Substitutions in a minibinder against MraZ

A tryptophan on a target helix, with leucines nearby, is the most distinctive residue of this site on MraZ, a transcriptional regulator from Bacillota. Every structure and effect described here comes from comparing computed models, and none is measured.

The target sequence is: MALLLGQYVHNMDPKNRLFIPSSLRDELGQKFVLCTPPNGEKCLFGYAVADWQELAEKVNGQPTGRDLTLRQRFTYLNVDTVTHDSQGRITIKNSFCEYAGLEREVFILGAGRRMEIWDLAAWNRMLEAAKANNEFPAYDFPF

The 81-residue starting binder is: QRERYSEEAIRFIQFIAIILWERGIEVPGERAYLYLRALENSPEAREIARRIAEAFKSGDEAALDELLREFEEVVERYERQ

Predicted complex (target, then binder):
Amino acid sequence: MALLLGQYVHNMDPKNRLFIPSSLRDELGQKFVLCTPPNGEKCLFGYAVADWQELAEKVNGQPTGRDLTLRQRFTYLNVDTVTHDSQGRITIKNSFCEYAGLEREVFILGAGRRMEIWDLAAWNRMLEAAKANNEFPAYDFPF
Amino acid sequence: QRERYSEEAIRFIQFIAIILWERGIEVPGERAYLYLRALENSPEAREIARRIAEAFKSGDEAALDELLREFEEVVERYERQ
């Protein structure tokens, strides 16, 4: 089970290649899964293969419902397996770049069990909107 | 074997990293891992973490900045042990 931490900014190159920091690569493995989020956010999620398989098993165990099943199936059809090259870069396919609006500056976030890839400007707009709507979590820390 | 960490501690580290990001401070994974270890194993780190959450809720930016610095100091002390 991967533990993905850290925040980074890197630029997409003209061939849609993105450097993935070594700490994230070590946890994700040589080959890992990119997908569009099931909740419709305009970013990409990255999973180690084993963690993706666990999510797939969890989906298969949910109660049956035609609308839920179709939405989950459609979401998982937006999945790509990527491999980082000798320089630590992955190639993000055009449809994913268009979905997430990835242009030049990319924000990369370790979110525990997944990596998130955002256009940097879109990330900043999401944070501003969350604060304006009081949706930025006021974390109730139970220590 | 990899240590297990509570979901609450992981979420708090992500919260801290976002706050530091807004202050121009990047938290790479190695540093975030040290924060996580301290939270799980140091009562002093947990107490400062609680105060950080309170300062954030109250909007007290000066207190928040000082507490973030204190948190870093506690993490460094814990790691030197």

That tryptophan is target W123. The binder's first helix lies against it and the neighbouring strands, its second meets the target's N-terminal loop, and its third reaches the aromatic C-terminal tail. Substitutions are always in the binder, and each variant is compared with the parent, meaning the best design so far.

R11G with F12L, in the first helix, leaves the modelled interface about the same. G11 gives up the arginine's packing on target Y139, while L12 touches target F141 and F143 instead of Y139 and F141. The tail seems to tolerate smaller partners here, and the parent stays.

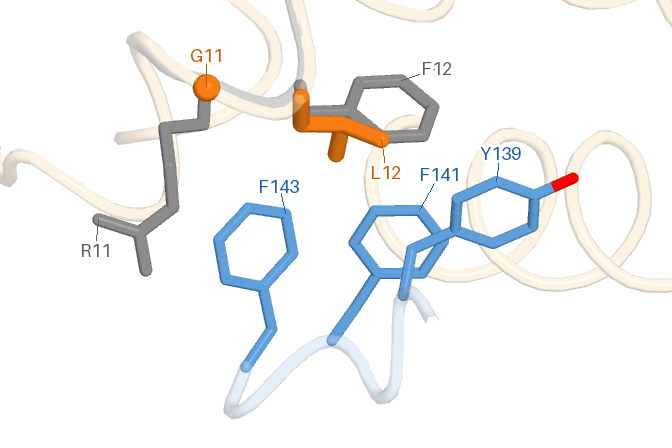
R11G and F12L near target Y139, F141 and F143, with old side chains gray, new ones orange and target residues blue. These views use one predicted model apiece and draw its polar contacts as dashes; the text goes by what most predictions agree on, which may be fewer bonds.

R50K with A53L, in the third helix, also makes little difference. K50 rests against target F143 where arginine hydrogen-bonded to its backbone, and L53 reaches target F141. The trade may simply be even, and neither is kept.

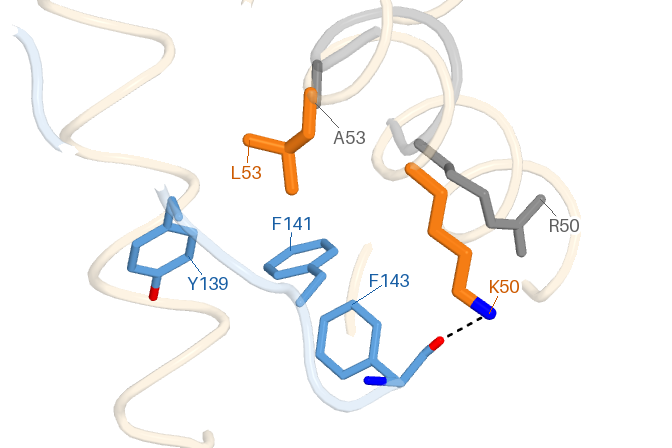
R50K and A53L with target Y139, F141 and F143.

With E8Y and A32L, the modelled interface deteriorates. Y8, in the binder's first helix, still touches target P142 but loses the backbone hydrogen bond to Y139. L32, in the second helix, meets target L5 as alanine did. Either the lost bond or the extra bulk could be responsible.

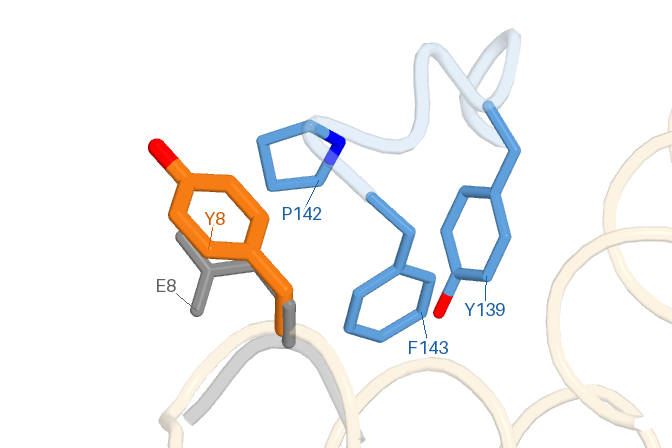
E8Y beside target Y139, P142 and F143.

W21Y, G29V and R50W together bring a large deterioration. No reliable pose emerges, so only the old contacts offer clues. Binder W21, in the first helix, covered target V9, F107 and L120, and G29, in the second, made a backbone hydrogen bond to target Y8. A smaller ring might underfill that patch and valine might crowd the strand, but R50W could also contribute.

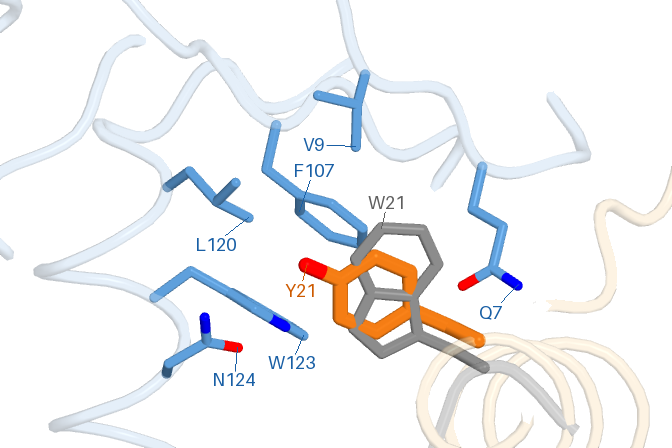
W21Y among target Q7, V9, F107, L120, W123 and N124.

The modelled interface deteriorates with E8K, E30A and Y33W. Binder K8 hydrogen-bonds to the backbone of target P142 instead of Y139, and binder K57 loses its salt bridge to target D140. In the second helix, A30 removes only a glancing contact and W33 keeps target L3 and L5. A shifted tail is a possible cause.

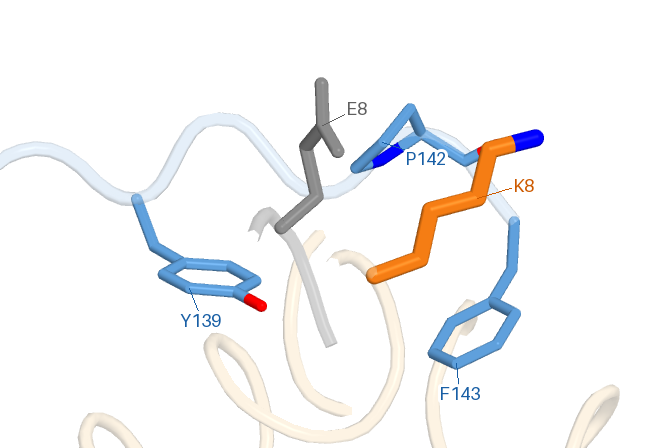
E8K with target Y139, P142 and F143.

Combining W21Y, E22K and G29Y makes the modelled interface deteriorate sharply, with no dependable placement of the binder. Lysine puts a positive charge where binder E22 paired with target K131, which could repel. Both variants that change W21 and G29 lose the pose, though they cannot separate the two positions.

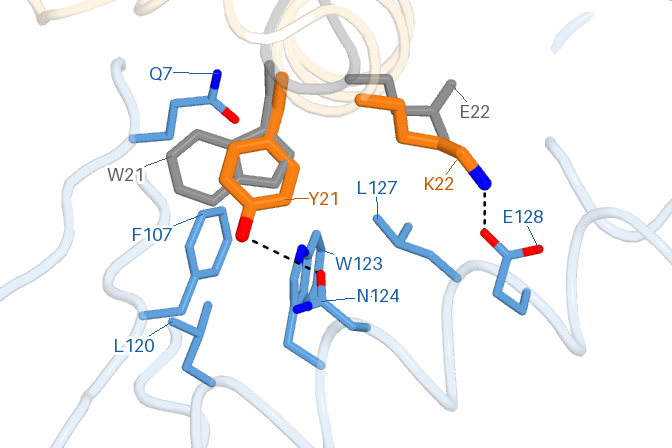
W21Y and E22K near target F107, L120, W123, L127 and E128.

R11P, Q14R and P28E likewise cause a large deterioration. Binder R14 loses glutamine's hydrogen bond to the backbone of target A111 and comes close to the like charge of target R114. P11 has no stable contact and may distort the first helix, while E28, in the following loop, touches target Y8. Repulsion and helix strain are both plausible explanations.

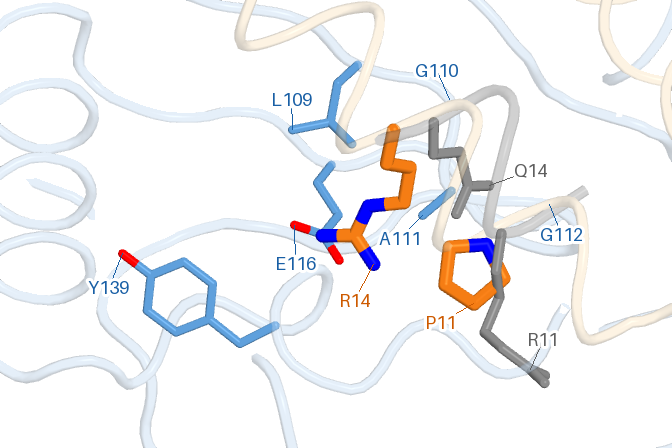
Q14R and R11P near target G110, A111, G112 and Y139.

Under R11I and A32Y the modelled interface deteriorates severely, and the pose becomes uncertain. The old side chains met target Y139 and L5, respectively. Since binder position 11 has already tolerated glycine, I suspect that tyrosine overfills alanine's space, although the branched isoleucine may matter too.

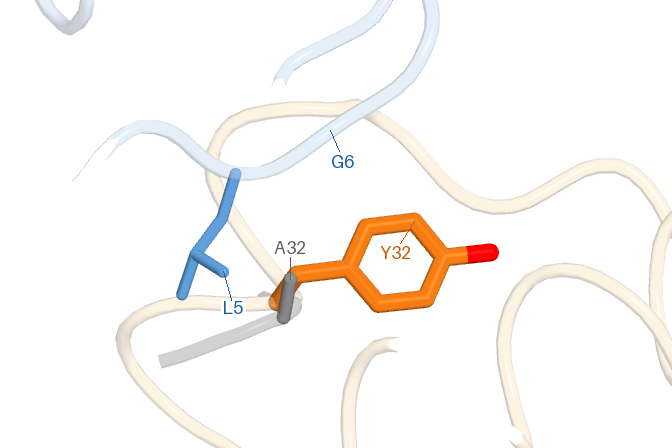
A32Y beside target L5 and G6.

R46K alone, in the third helix, leaves the modelled interface essentially unchanged. Lysine lies against target F143 much as arginine did, so either long, positive side chain seems adequate. The starting design remains the parent.

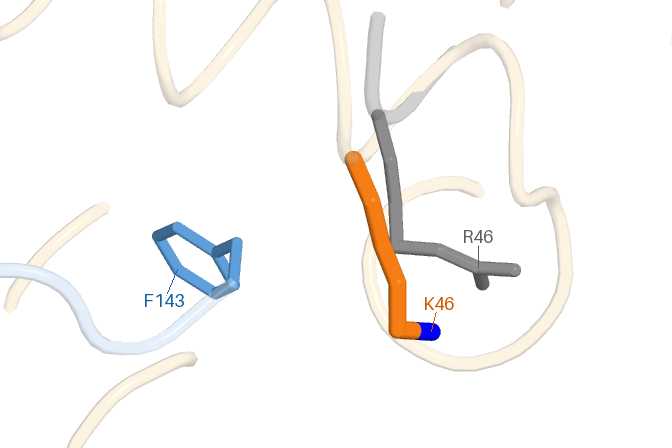
R46K next to target F143.

I18D, in the first helix, improves the modelled interface. Isoleucine packed against target W123, L127 and F136, whereas aspartate keeps L127 and adds a hydrogen bond to target Q7. A charge beside a hydrophobic patch is usually costly, but a polar partner within reach may compensate. This variant becomes the parent.

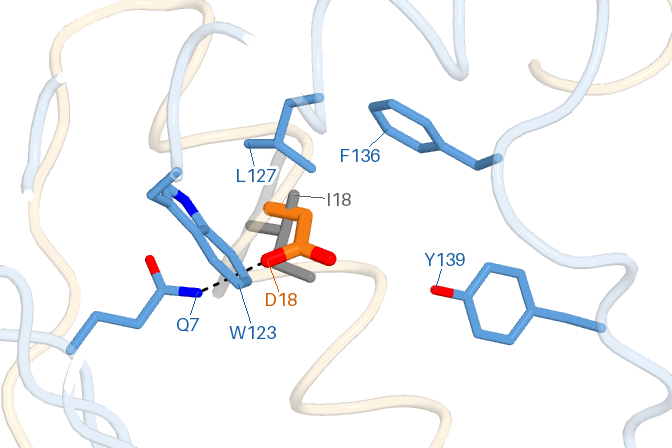
I18D among target Q7, W123, L127, F136 and Y139.

R11A with K57H has no appreciable effect on the modelled interface. Binder A11 touches target Y139, which arginine only grazed in this parent, while H57, in the third helix, loses lysine's hydrogen bond to that residue's backbone. Neither contact looks decisive, and the pair is dropped.

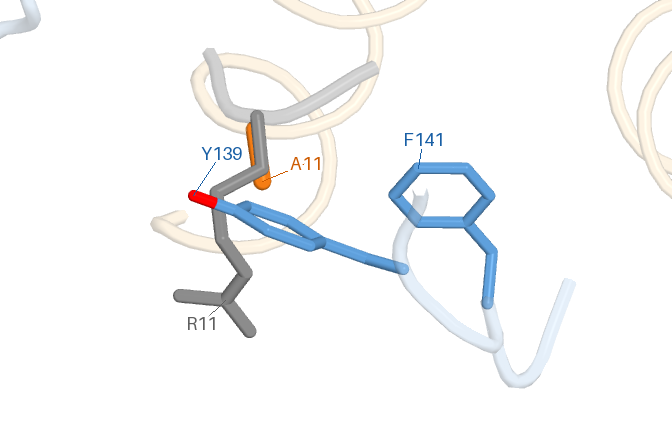
R11A near target Y139 and F141.

E7A, E26R and A32V produce a steep deterioration and no trustworthy pose. Binder E7 only brushed target R113, but E26, in the loop after the first helix, lay against target Q7 and hydrogen-bonded to the backbone of V9. Arginine may disrupt that fit, and valine again adds bulk beside target L5.

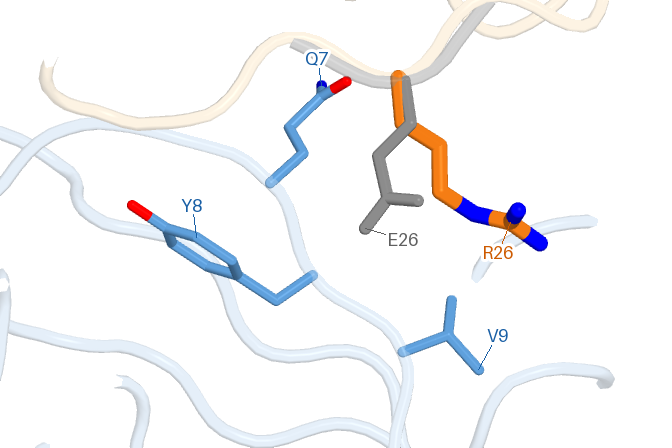
E26R alongside target Q7, Y8 and V9.

With Q14L and A17M, both in the first helix, the modelled interface improves. L14 gives up a hydrogen bond but stays against target A111, and M17 extends alanine's contact with target Q7 to G6. Binder Y33 also gains a hydrogen bond to the backbone of target L3. Nonpolar side chains probably cover these small target residues well, and the pair joins the parent with shared credit.

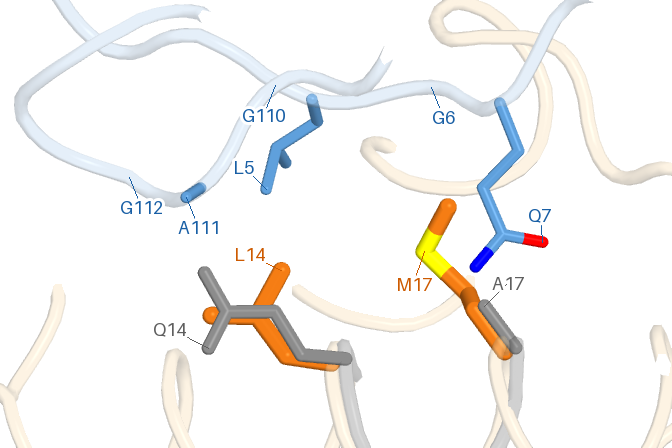
Q14L and A17M with target G6, Q7, G110 and A111.

Q1S and P28D leave the modelled interface much as it was. Binder S1, at the N-terminus, hardly reaches target L3, and D28 touches target Y8 as proline did. Both positions seem peripheral, so the parent stands.

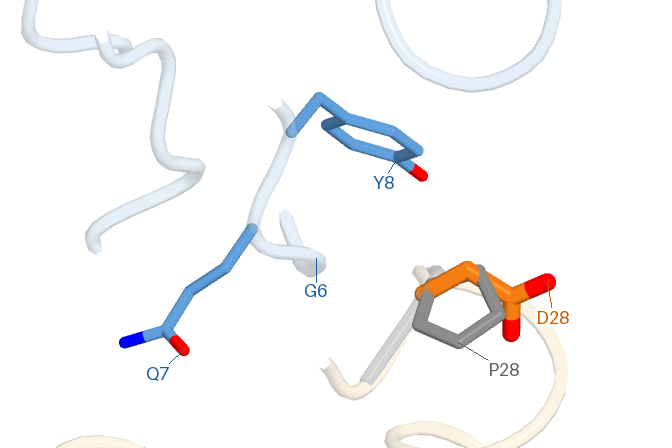
P28D beside target G6, Q7 and Y8.

R11G, E26Q and Y33R together improve the modelled interface. Binder R33 gives up target L5, keeps the packing and backbone hydrogen bond at L3, and adds a salt bridge to target E27. Q26 gains a hydrogen bond to the backbone of target Q7, although binder D18 loses its bond to that residue. G11 removes only marginal contacts. The new polar pairings are the likeliest explanation, but neither is isolated, and all three substitutions carry forward.

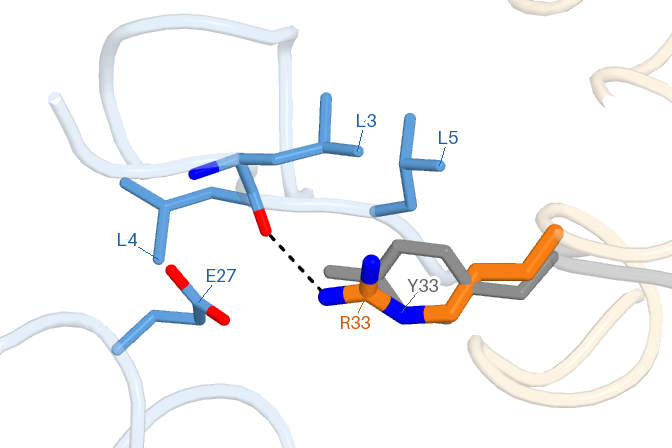
Y33R with target L3, L4, L5 and E27.

F15L with P28D leaves the modelled interface about level. Binder L15, in the first helix, meets target F136 as phenylalanine did, suggesting that a ring is unnecessary, and D28 again touches target Y8. Neither is adopted.

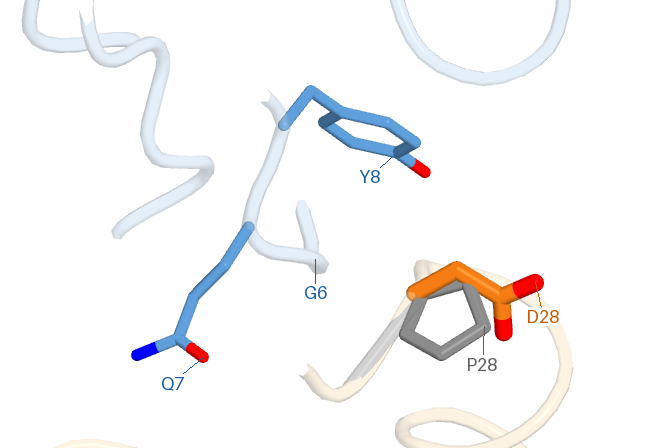
P28D near target G6, Q7 and Y8.

The best design therefore carries R11G, Q14L, A17M, I18D, E26Q and Y33R. Its modelled interface is confidently predicted and greatly improved over the start.

Its sequence is: QRERYSEEAIGFILFIMDILWERGIQVPGERARLYLRALENSPEAREIARRIAEAFKSGDEAALDELLREFEEVVERYERQ

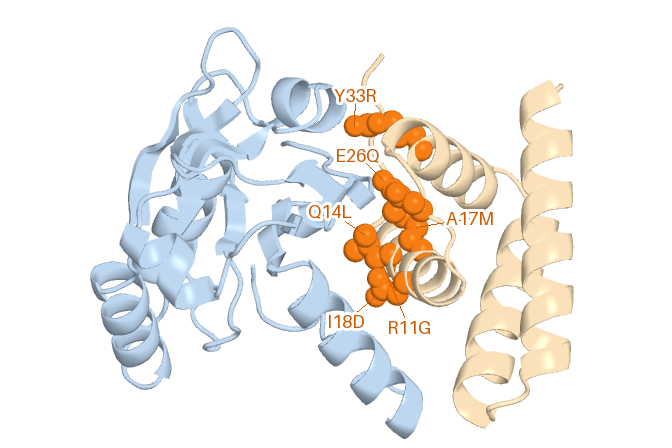
The final complex, with the target pale blue, the binder pale orange and side chains that differ from the start as orange spheres.

The predictions favor a binder whose first helix and following loop carry the interface. Binder W21 supplies a large ring for target V9, F107, L120, W123 and L127, and hydrogen-bonds to N124. Nonpolar side chains at binder 14, 15 and 17 cover target A111, F136 and G6 with Q7, respectively. Aspartate is preferred to isoleucine at binder 18, where it ends up hydrogen-bonded to target Y139. Binder Q26, V27 and G29 hydrogen-bond along the strand at target Q7 and Y8, while binder R2 and R33 pair with target E27.

The models suggest keeping binder W21 and G29, keeping position 32 small, and avoiding proline in the first helix or positive charge near target R114 and K131. Losing binder E8 also accompanies deterioration. All these cautions come from combined substitutions, so they remain inferences. Changes in the third helix, facing the target's tail, offer no predicted gain.